The target is the Phage GP46 family protein from bacteria.

Target sequence: MDAGIDPTTGDLTGQRINTLANAVYIRLMTPLGTWWKDPTLGSRLHELRREKDRPRVGILAKQYAEQALQPLLDDDRAKAITVTVEQPHNGWLFLHIEIMDATGNPQVFRQPVRVI

Starting minibinder sequence: NNSHISPKRFRAVRRGLVRALKIISENPKYADALFKILFKLAPELAEEDGPAIMARILKEVSVEAKKKNYLYAGKVKEQADHLEKLAADQ

Predicted structure:
């Protein structure tokens, strides 16, 4: 919770933060259209909380995640993105996201999404 | 091309923007322009620093904006609250 910023220099006082992980997290978990001055940032994943936990929800979750992360490809922050979905039908859905980052290194993210 | 600014330059830009908002925000017309700049950079700031740190910065800005009765104080607070929730849910 504490920012950990040196007020004199602006330097972070903690460990280096992974910016691609933060970008994925923020873009998936910010409701699309709600970020002031950048309405293209975010995803429609929040819309799935009103759906039944059916296979169609998994298809939509994959589509919405791909749409939310597309700017990373457009901006050359990622070379390739593969999204797959695990849907155990217990009110949760899990996005498995494989990203080839800009330096050619693979990175893997797993994001839980509540669907009811 | 990866257009990310070096960490030291990025921190200097962040510090300068936050300080400028606190110092120059006596005129609502200029404060609006500065808030627009801050919020264009805020996604990159949250990505570089993390949602918790950015939430704290935006909360400090929103408190100062509210003291000066700037119309955008509520919007800044809303974005700070969102980032705070994301950080708590990690």
């Amino acid at each position: 919770m504490d920012a950990g910023i040196d007020p004199t220099t602006g330097d972070l006082t903690g460990q280096r933060i992974n910016t691609l992980a933060n970008a994925v997290y923020i873009r998936l978990m910010t409701p699309l259209g709600t970020w002031w001055k950048d309405p293209t940032l975010g995803s429609r994943l929040h819309e799935l909380r009103r759906e039944k936990d059916r296979p169609r929800v998994g298809i939509l979750a994959k589509q919405y995640a791909e749409q939310a992360l597309q700017p990373l490809l457009d901006d050359d922050r990622a070379k390739a993105i593969t999204v797959t979905v695990e849907q155990p039908h217990n009110g949760w859905l899990f996005l498995h996201i494989e990203i080839m980052d800009a330096t050619g290194n693979p990175q893997v993210f797993r994001q839980p999404v509540r669907v009811i | 091309n990866n257009s990310h600014i070096s960490p030291k330059r990025f921190r200097a830009v962040r510090r300068g923007l936050v300080r400028a908002l606190k110092i120059i925000s006596e005129n609502p017309k200029y404060a609006d322009a500065l808030f627009k700049i801050l919020f264009k950079l805020a996604p990159e700031l949250a990505e570089e620093d993390g949602p918790a740190i950015m939430a704290r910065i935006l909360k400090e800005v929103s408190v100062e904006a509210k003291k000066k009765n700037y119309l955008y104080a509520g919007k800044v607070k809303e974005q700070a609250d969102h980032l705070e929730k994301l950080a708590a849910d990690q």

All structures here are computed models of the binder with its target, and every binding outcome is predicted from them rather than measured.

## Trial 1: Glu47, Glu48 and Leu83

If E47P, E48Q and L83Q are made, binding to the target is likely to be far poorer. In the starting binder, Glu47 on helix 2 forms salt bridges with target Arg27 and Arg77, Glu48 rests against target Thr19, and Leu83 on helix 4 meets target Trp35. The variant cannot be placed reliably. Lost charge pairing, a proline in a helix and a polar group beside tryptophan could each contribute. The starting design remains the parent.

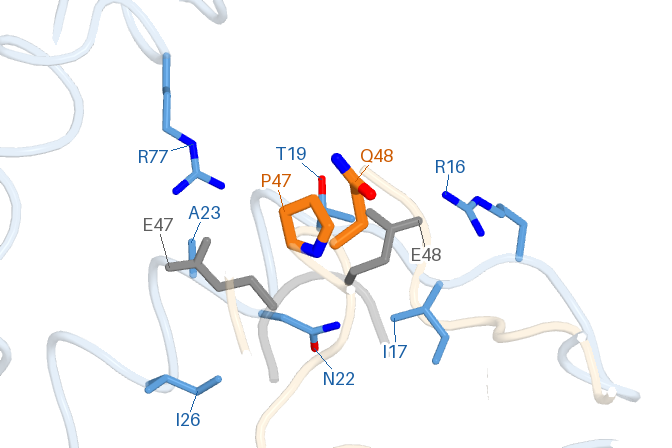
E47P and E48Q overlaid on the parent's pose near target Thr19, Asn22 and Arg77, with old side chains gray, new ones orange and target residues blue. In every panel, a dashed line is a polar contact in that particular model; the text goes by what most predictions agree on, which may be fewer bonds.

## Trial 2: Glu44, Asp49 and Asp89

E44R, D49Y and D89L leave the design a stronger predicted binder. On helix 2, Tyr49 lies against target Leu12, which aspartate only grazed, and Arg44 reaches target Arg77 despite their like charges. Leu89 on helix 4 stays at the fringe of target Tyr25. The added hydrophobic contact may help, but the binder also shifts, and no single mutation can take the credit. This variant becomes the parent.

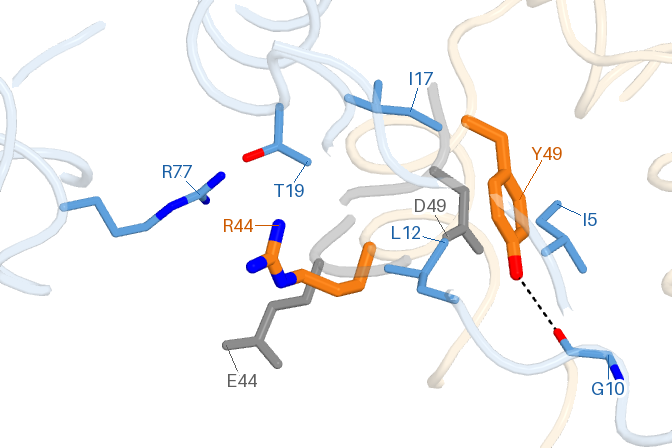
D49Y and E44R with target Leu12, Ile17 and Arg77.

## Trial 3: Asn1, Lys8 and Glu47

In the N1T, K8E and E47R variant, the binder's predicted hold on the target is far weaker, and no dependable pose emerges. The parent's Asn1 and Lys8 have no lasting target contacts, so suspicion falls on position 47, where a positive side chain replaces the acid that paired with target Arg27 and Arg77.

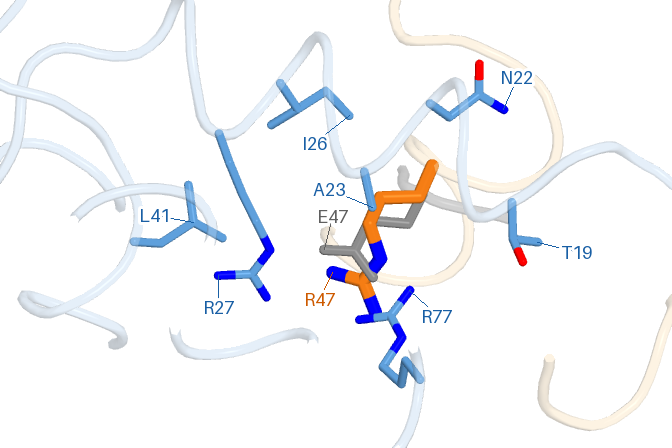
E47R overlaid on the parent's pose, with target Asn22, Arg27 and Arg77.

## Trial 4: Arg15, Glu47 and Gln90

Introducing R15M, E47W and Q90M sharply decreases the binder's predicted affinity. In the parent, Arg15 has no steady partner and the terminal Gln90 touches target Tyr25. The variant's placement is uncertain, but tryptophan cannot reproduce the salt bridges of binder Glu47, which suggests that bulk is no substitute for charge here.

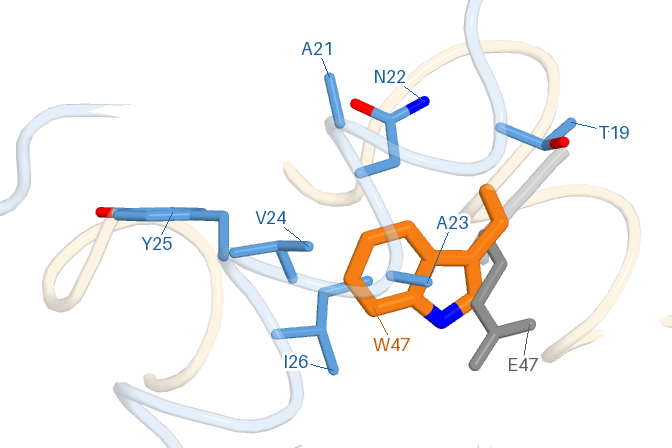
E47W overlaid on the parent's pose, with target Asn22, Ala23 and Ile26.

## Trial 5: Phe35 and Glu48

Relative to the parent, F35A and E48Y greatly strengthen the modelled association with the target. Both lie on helix 2. Where Glu48 only brushed the target, Tyr48 lies across its Gln15, Ile17 and Thr19, plausibly because a broad, uncharged ring suits that mixed polar and hydrophobic patch. Binder Ala35 meets target Trp36, whereas the parent's Phe35 had no consistent contact. The binder repositions, its Asp32 forming a salt bridge with target Lys37 and its Lys40 reaching target Asp38. Both mutations are carried forward.

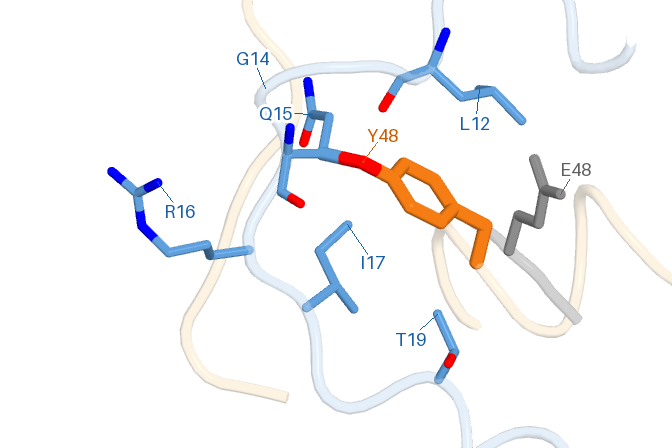
E48Y with target Gln15, Ile17 and Thr19.

## Trial 6: Tyr48 and Leu86

With Y48L and L86W in place, the binder is expected to bind far more loosely. The parent's Leu86, on helix 4, nestles among target Tyr25, Ile26 and Met29, with a backbone hydrogen bond to that tyrosine. Tryptophan may be too large there, and losing the binder's Tyr48 ring may add to the cost, though there is no trustworthy pose to inspect.

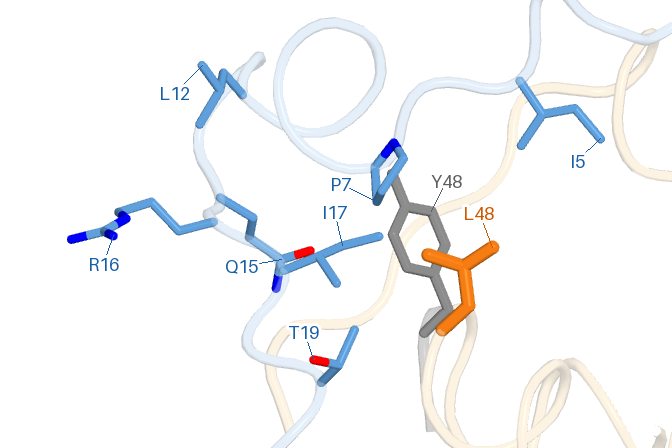
Y48L with target Leu12, Gln15, Ile17 and Thr19.

## Trial 7: Ala35 and Ala42

If A35T and A42I are made, binding is likely to be better. Both helix 2 side chains grow without changing partners: Thr35 sits against target Trp36, and Ile42 only skims target Trp35. Binder Pro51 gains contact with target Tyr25, and binder His82 with target Thr34, while the salt bridge to target Lys37 is among the contacts lost. These exchanges do not clearly explain the gain. The variant becomes the parent.

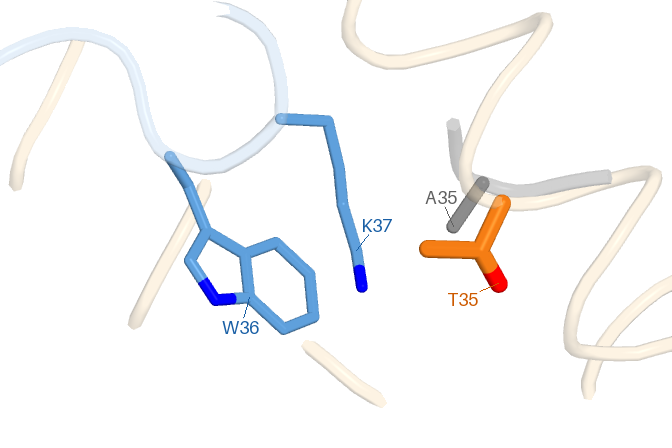
A35T with target Trp36 and Lys37.

## Trial 8: Asn1 and Tyr48

N1Y and Y48H leave the design about an equally good binder in the predictions. The binder's new Tyr1 touches target Asn18. Its Tyr48 makes only glancing contacts in this parent, as does His48, near target Thr19 and Asn22. Another polar ring may suffice there, unless the two mutations offset each other. The parent is retained.

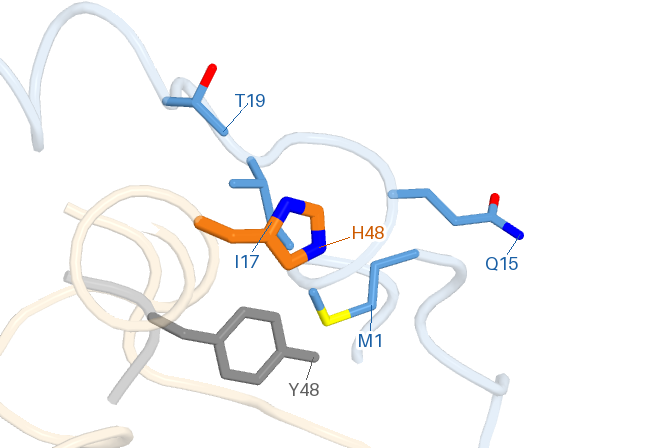
Y48H with target Gln15, Ile17 and Thr19.

## Trial 9: Arg44 and Leu86

In the R44W and L86M variant, the binder's computed hold is weaker. Trp44 removes the like charge beside target Arg77 but finds no partner, and neighboring binder Pro43 loses target Leu41. Met86 keeps leucine's contacts, so the cost may lie on helix 2 or in methionine's greater flexibility.

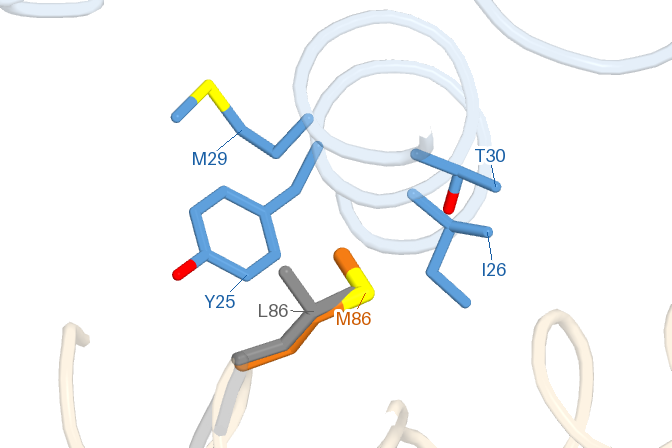
L86M with target Tyr25, Ile26 and Met29.

## Trial 10: Phe39 and Leu86

Introducing F39M and L86V greatly lowers predicted affinity. Met39 on helix 2 keeps the contacts with target Trp36 and Lys37, and adds packing and a backbone hydrogen bond to target Trp35. The shorter Val86 no longer reaches target Ile26, and binder His82 loses its hydrogen bond to target Thr30. Incomplete filling around helix 4 may outweigh the added contacts.

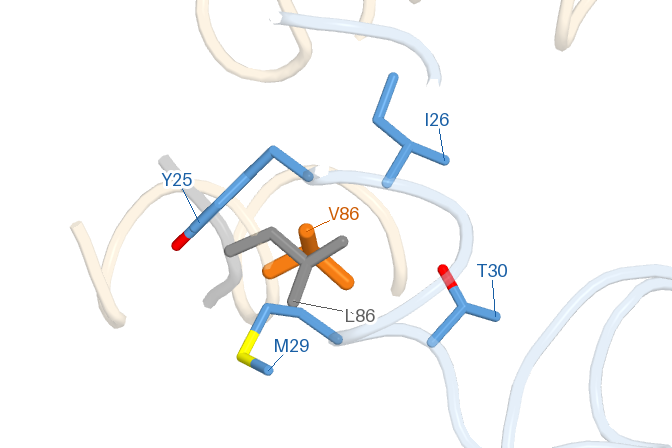
L86V with target Tyr25, Ile26, Met29 and Thr30.

## Trial 11: Lys40 and Leu86

Relative to the parent, K40R and L86S severely weaken the predicted association, leaving no well-defined pose. Arginine preserves the charge of binder Lys40, which lies against target Lys37. Serine seems the likelier problem, being small and polar where leucine covered the target's hydrophobic Tyr25, Ile26 and Met29.

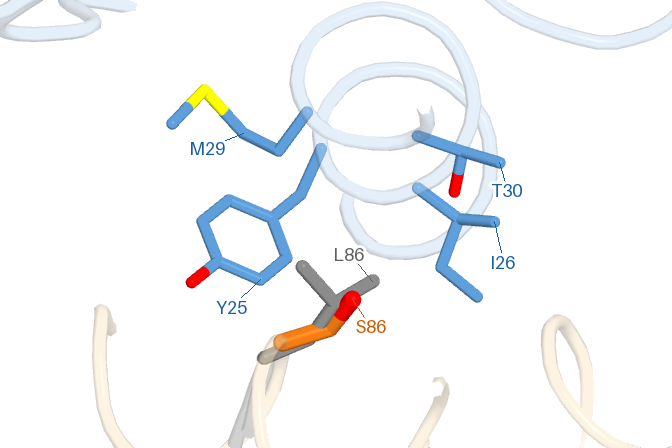
L86S overlaid on the parent's pose, with target Tyr25, Ile26 and Met29.

## Trial 12: Leu83 and Leu86

Once L83R and L86F are made, the binder is predicted to bind far more loosely, with its placement unresolved. The two leucines sit a turn apart on helix 4, covering target Trp35 and the patch around target Ile26. Adding charge to one and bulk to the other probably disrupts this hydrophobic face.

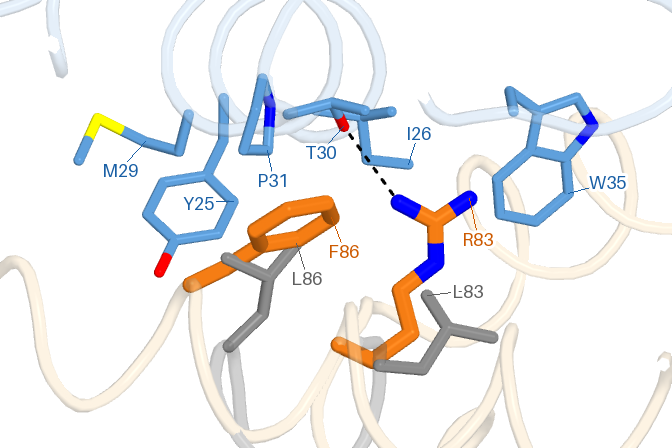
L83R and L86F with target Tyr25, Ile26, Met29 and Trp35.

## Trial 13: Arg9, Ile42 and Leu89

If R9V, I42V and L89F are made, binding is likely to be poorer. Position 9 on helix 1 has no steady target contact with either side chain, and binder Phe89, like leucine, only grazes target Tyr25. Binder Val42 engages target Trp35 more fully, while binder Pro51 loses target Tyr25. The contacts offer no clear explanation.

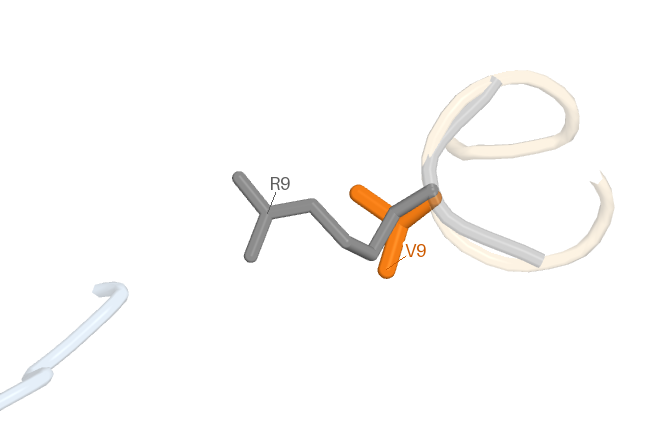
R9V with the parent overlaid on the variant's pose and no target residue near enough to draw.

## Trial 14: Arg44 and Leu86

R44A and L86F leave the design a much weaker predicted binder. Binder Phe86 gives up target Ile26 and extends to target Thr30 and Pro31, suggesting that the ring cannot settle where leucine does. Binder Ala44 makes no stable contact. As in trial 9, removing the like charge near target Arg77 brings no net benefit when binder Leu86 also changes.

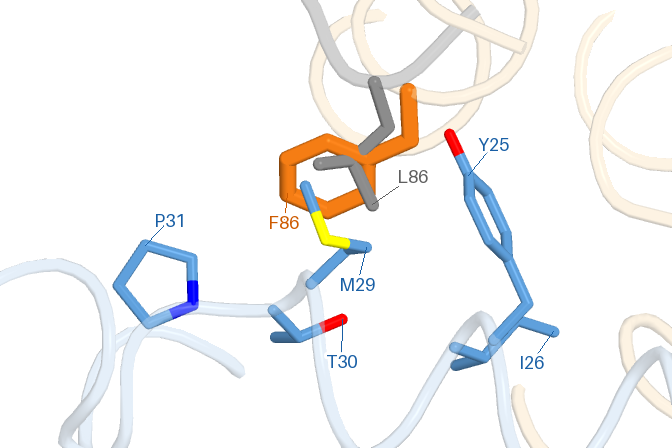
L86F with target Tyr25, Ile26, Met29, Thr30 and Pro31.

## Trial 15: Pro51 and Lys75

In the P51I and K75L variant, the binder's modelled hold is weaker. Ile51 keeps target Tyr25 and adds target Ile26, and Leu75 on helix 4 stays against target Trp36, although binder His82 loses target Thr34. Contacts alone do not account for the decline. Proline may help shape the start of helix 3, or lysine may better suit the tryptophan ring.

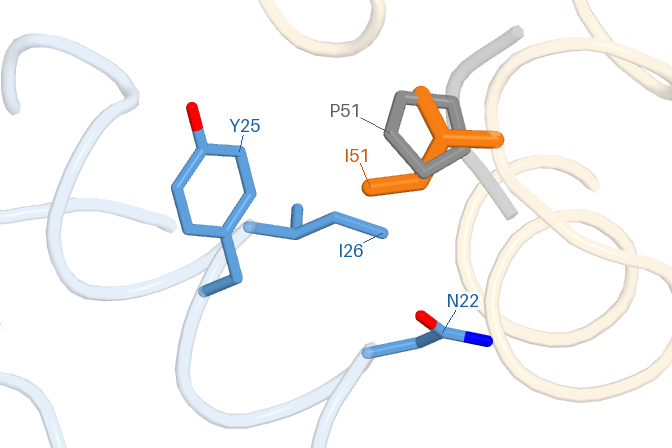
P51I with target Asn22, Tyr25 and Ile26.

## Trial 16: Lys75 and Leu83

Introducing K75M and L83G steeply reduces computed affinity. Binder Met75 retains target Trp36 and adds target Lys37, but Gly83 has no side chain to cover target Trp35. The binder moves, and its Thr35 comes away from target Trp36. Glycine is the more plausible cause, since it both removes packing and tends to destabilize helices.

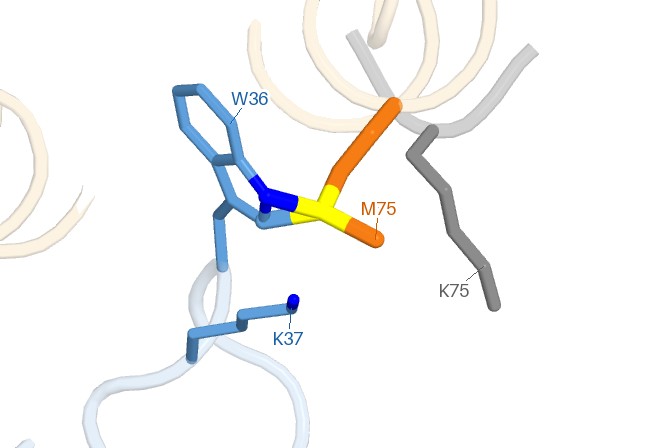
K75M with target Trp36 and Lys37.

## Trial 17: Tyr48 and Gly50

Relative to the parent, Y48S and G50F greatly weaken the predicted association. Binder Ser48 only brushes target Ile17, while Phe50, in the loop after helix 2, presses against target Asn22, which glycine scarcely reached. The pose changes, and binder Glu47 loses its salt bridge to target Arg27. Bulk in this loop may push the nearby acid out of position.

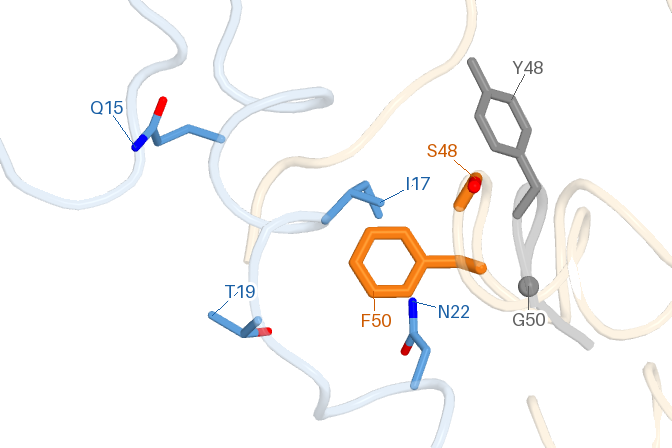
Y48S and G50F with target Gln15, Ile17, Thr19 and Asn22.

## Trial 18: Phe39, Glu47 and Leu86

With F39P, E47F and L86Y in place, the binder is expected to bind far more loosely, and no reliable complex emerges. Proline interrupts helix 2 where Phe39 met target Trp36 and Lys37, Phe47 cannot form salt bridges with the target's arginines, and Tyr86 puts a large ring in leucine's place. Any of these could be responsible.

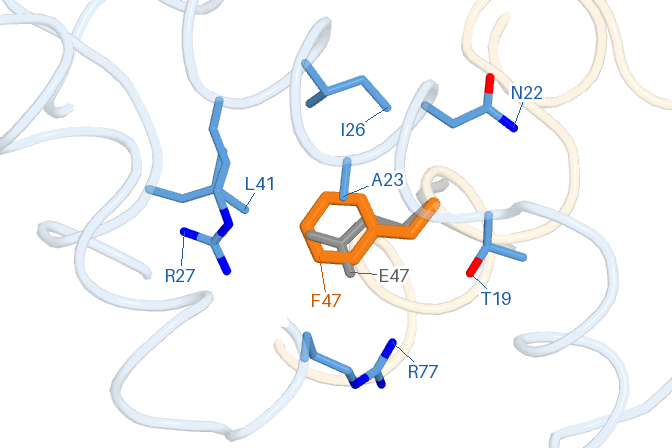
E47F with target Asn22, Ala23, Arg27 and Arg77.

## Trial 19: Leu86 and Gln90

If L86Y and Q90Y are made, binding is likely to be far poorer. Binder Tyr86 keeps the backbone hydrogen bond but trades packing against target Tyr25 and Ile26 for target Thr30 and Pro31. Binder Tyr90 also leaves target Tyr25, and in the shifted pose binder His82 loses target Thr30. As with phenylalanine, a ring at position 86 appears to fit poorly.

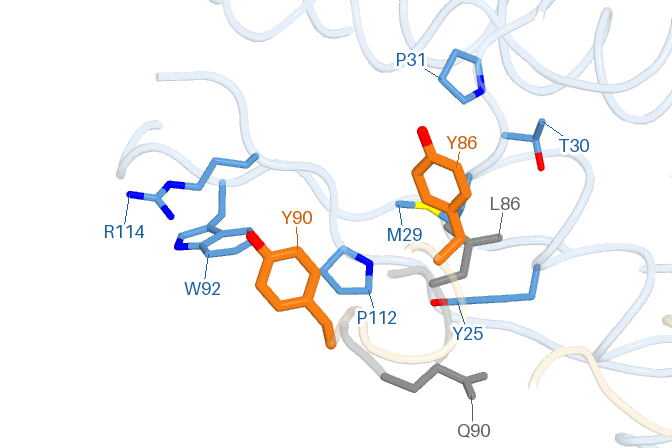
L86Y and Q90Y with target Tyr25, Met29, Thr30, Pro31 and Pro112.

## What the predictions favor

The best design is the trial 7 variant, predicted to bind far better than the start. It differs from that sequence by F35T, A42I, E44R, E48Y, D49Y and D89L.

Final sequence: NNSHISPKRFRAVRRGLVRALKIISENPKYADALTKILFKLIPRLAEYYGPAIMARILKEVSVEAKKKNYLYAGKVKEQADHLEKLAALQ

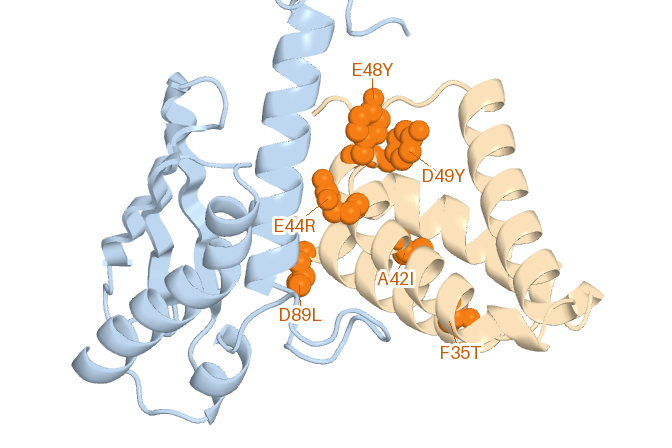
The final complex, with the target pale blue, the binder pale orange and side chains that differ from the start as orange spheres.

Every trial combines mutations, so preferences at single positions are inferences. The predictions most consistently favor three binder residues: an acidic Glu47 paired with target Arg27 and Arg77, an aliphatic Leu83 against target Trp35, and Leu86 fitted among target Tyr25, Ile26 and Met29. Every variant replacing one of them fares worse, the one with methionine at 86 least severely.

Around these, the favored binder surrounds target Trp36 with Thr35, Phe39, Tyr72 and Lys75, meets target Trp35 with Pro43 and Gln79, and flanks target Tyr25 with Pro51 and Gln90. Its His82 supplies a hydrogen bond to target Thr30. At binder positions 48 and 49, polar aromatic rings appear preferable to acids.

The predictions argue against removing the charge at binder position 47, putting polar residues or glycine at 83, and using smaller or aromatic side chains at 86. More tentatively, they disfavor bulk at 50. Extra contacts elsewhere do not make up for disturbing the binder's glutamate or its two leucines in any variant tried.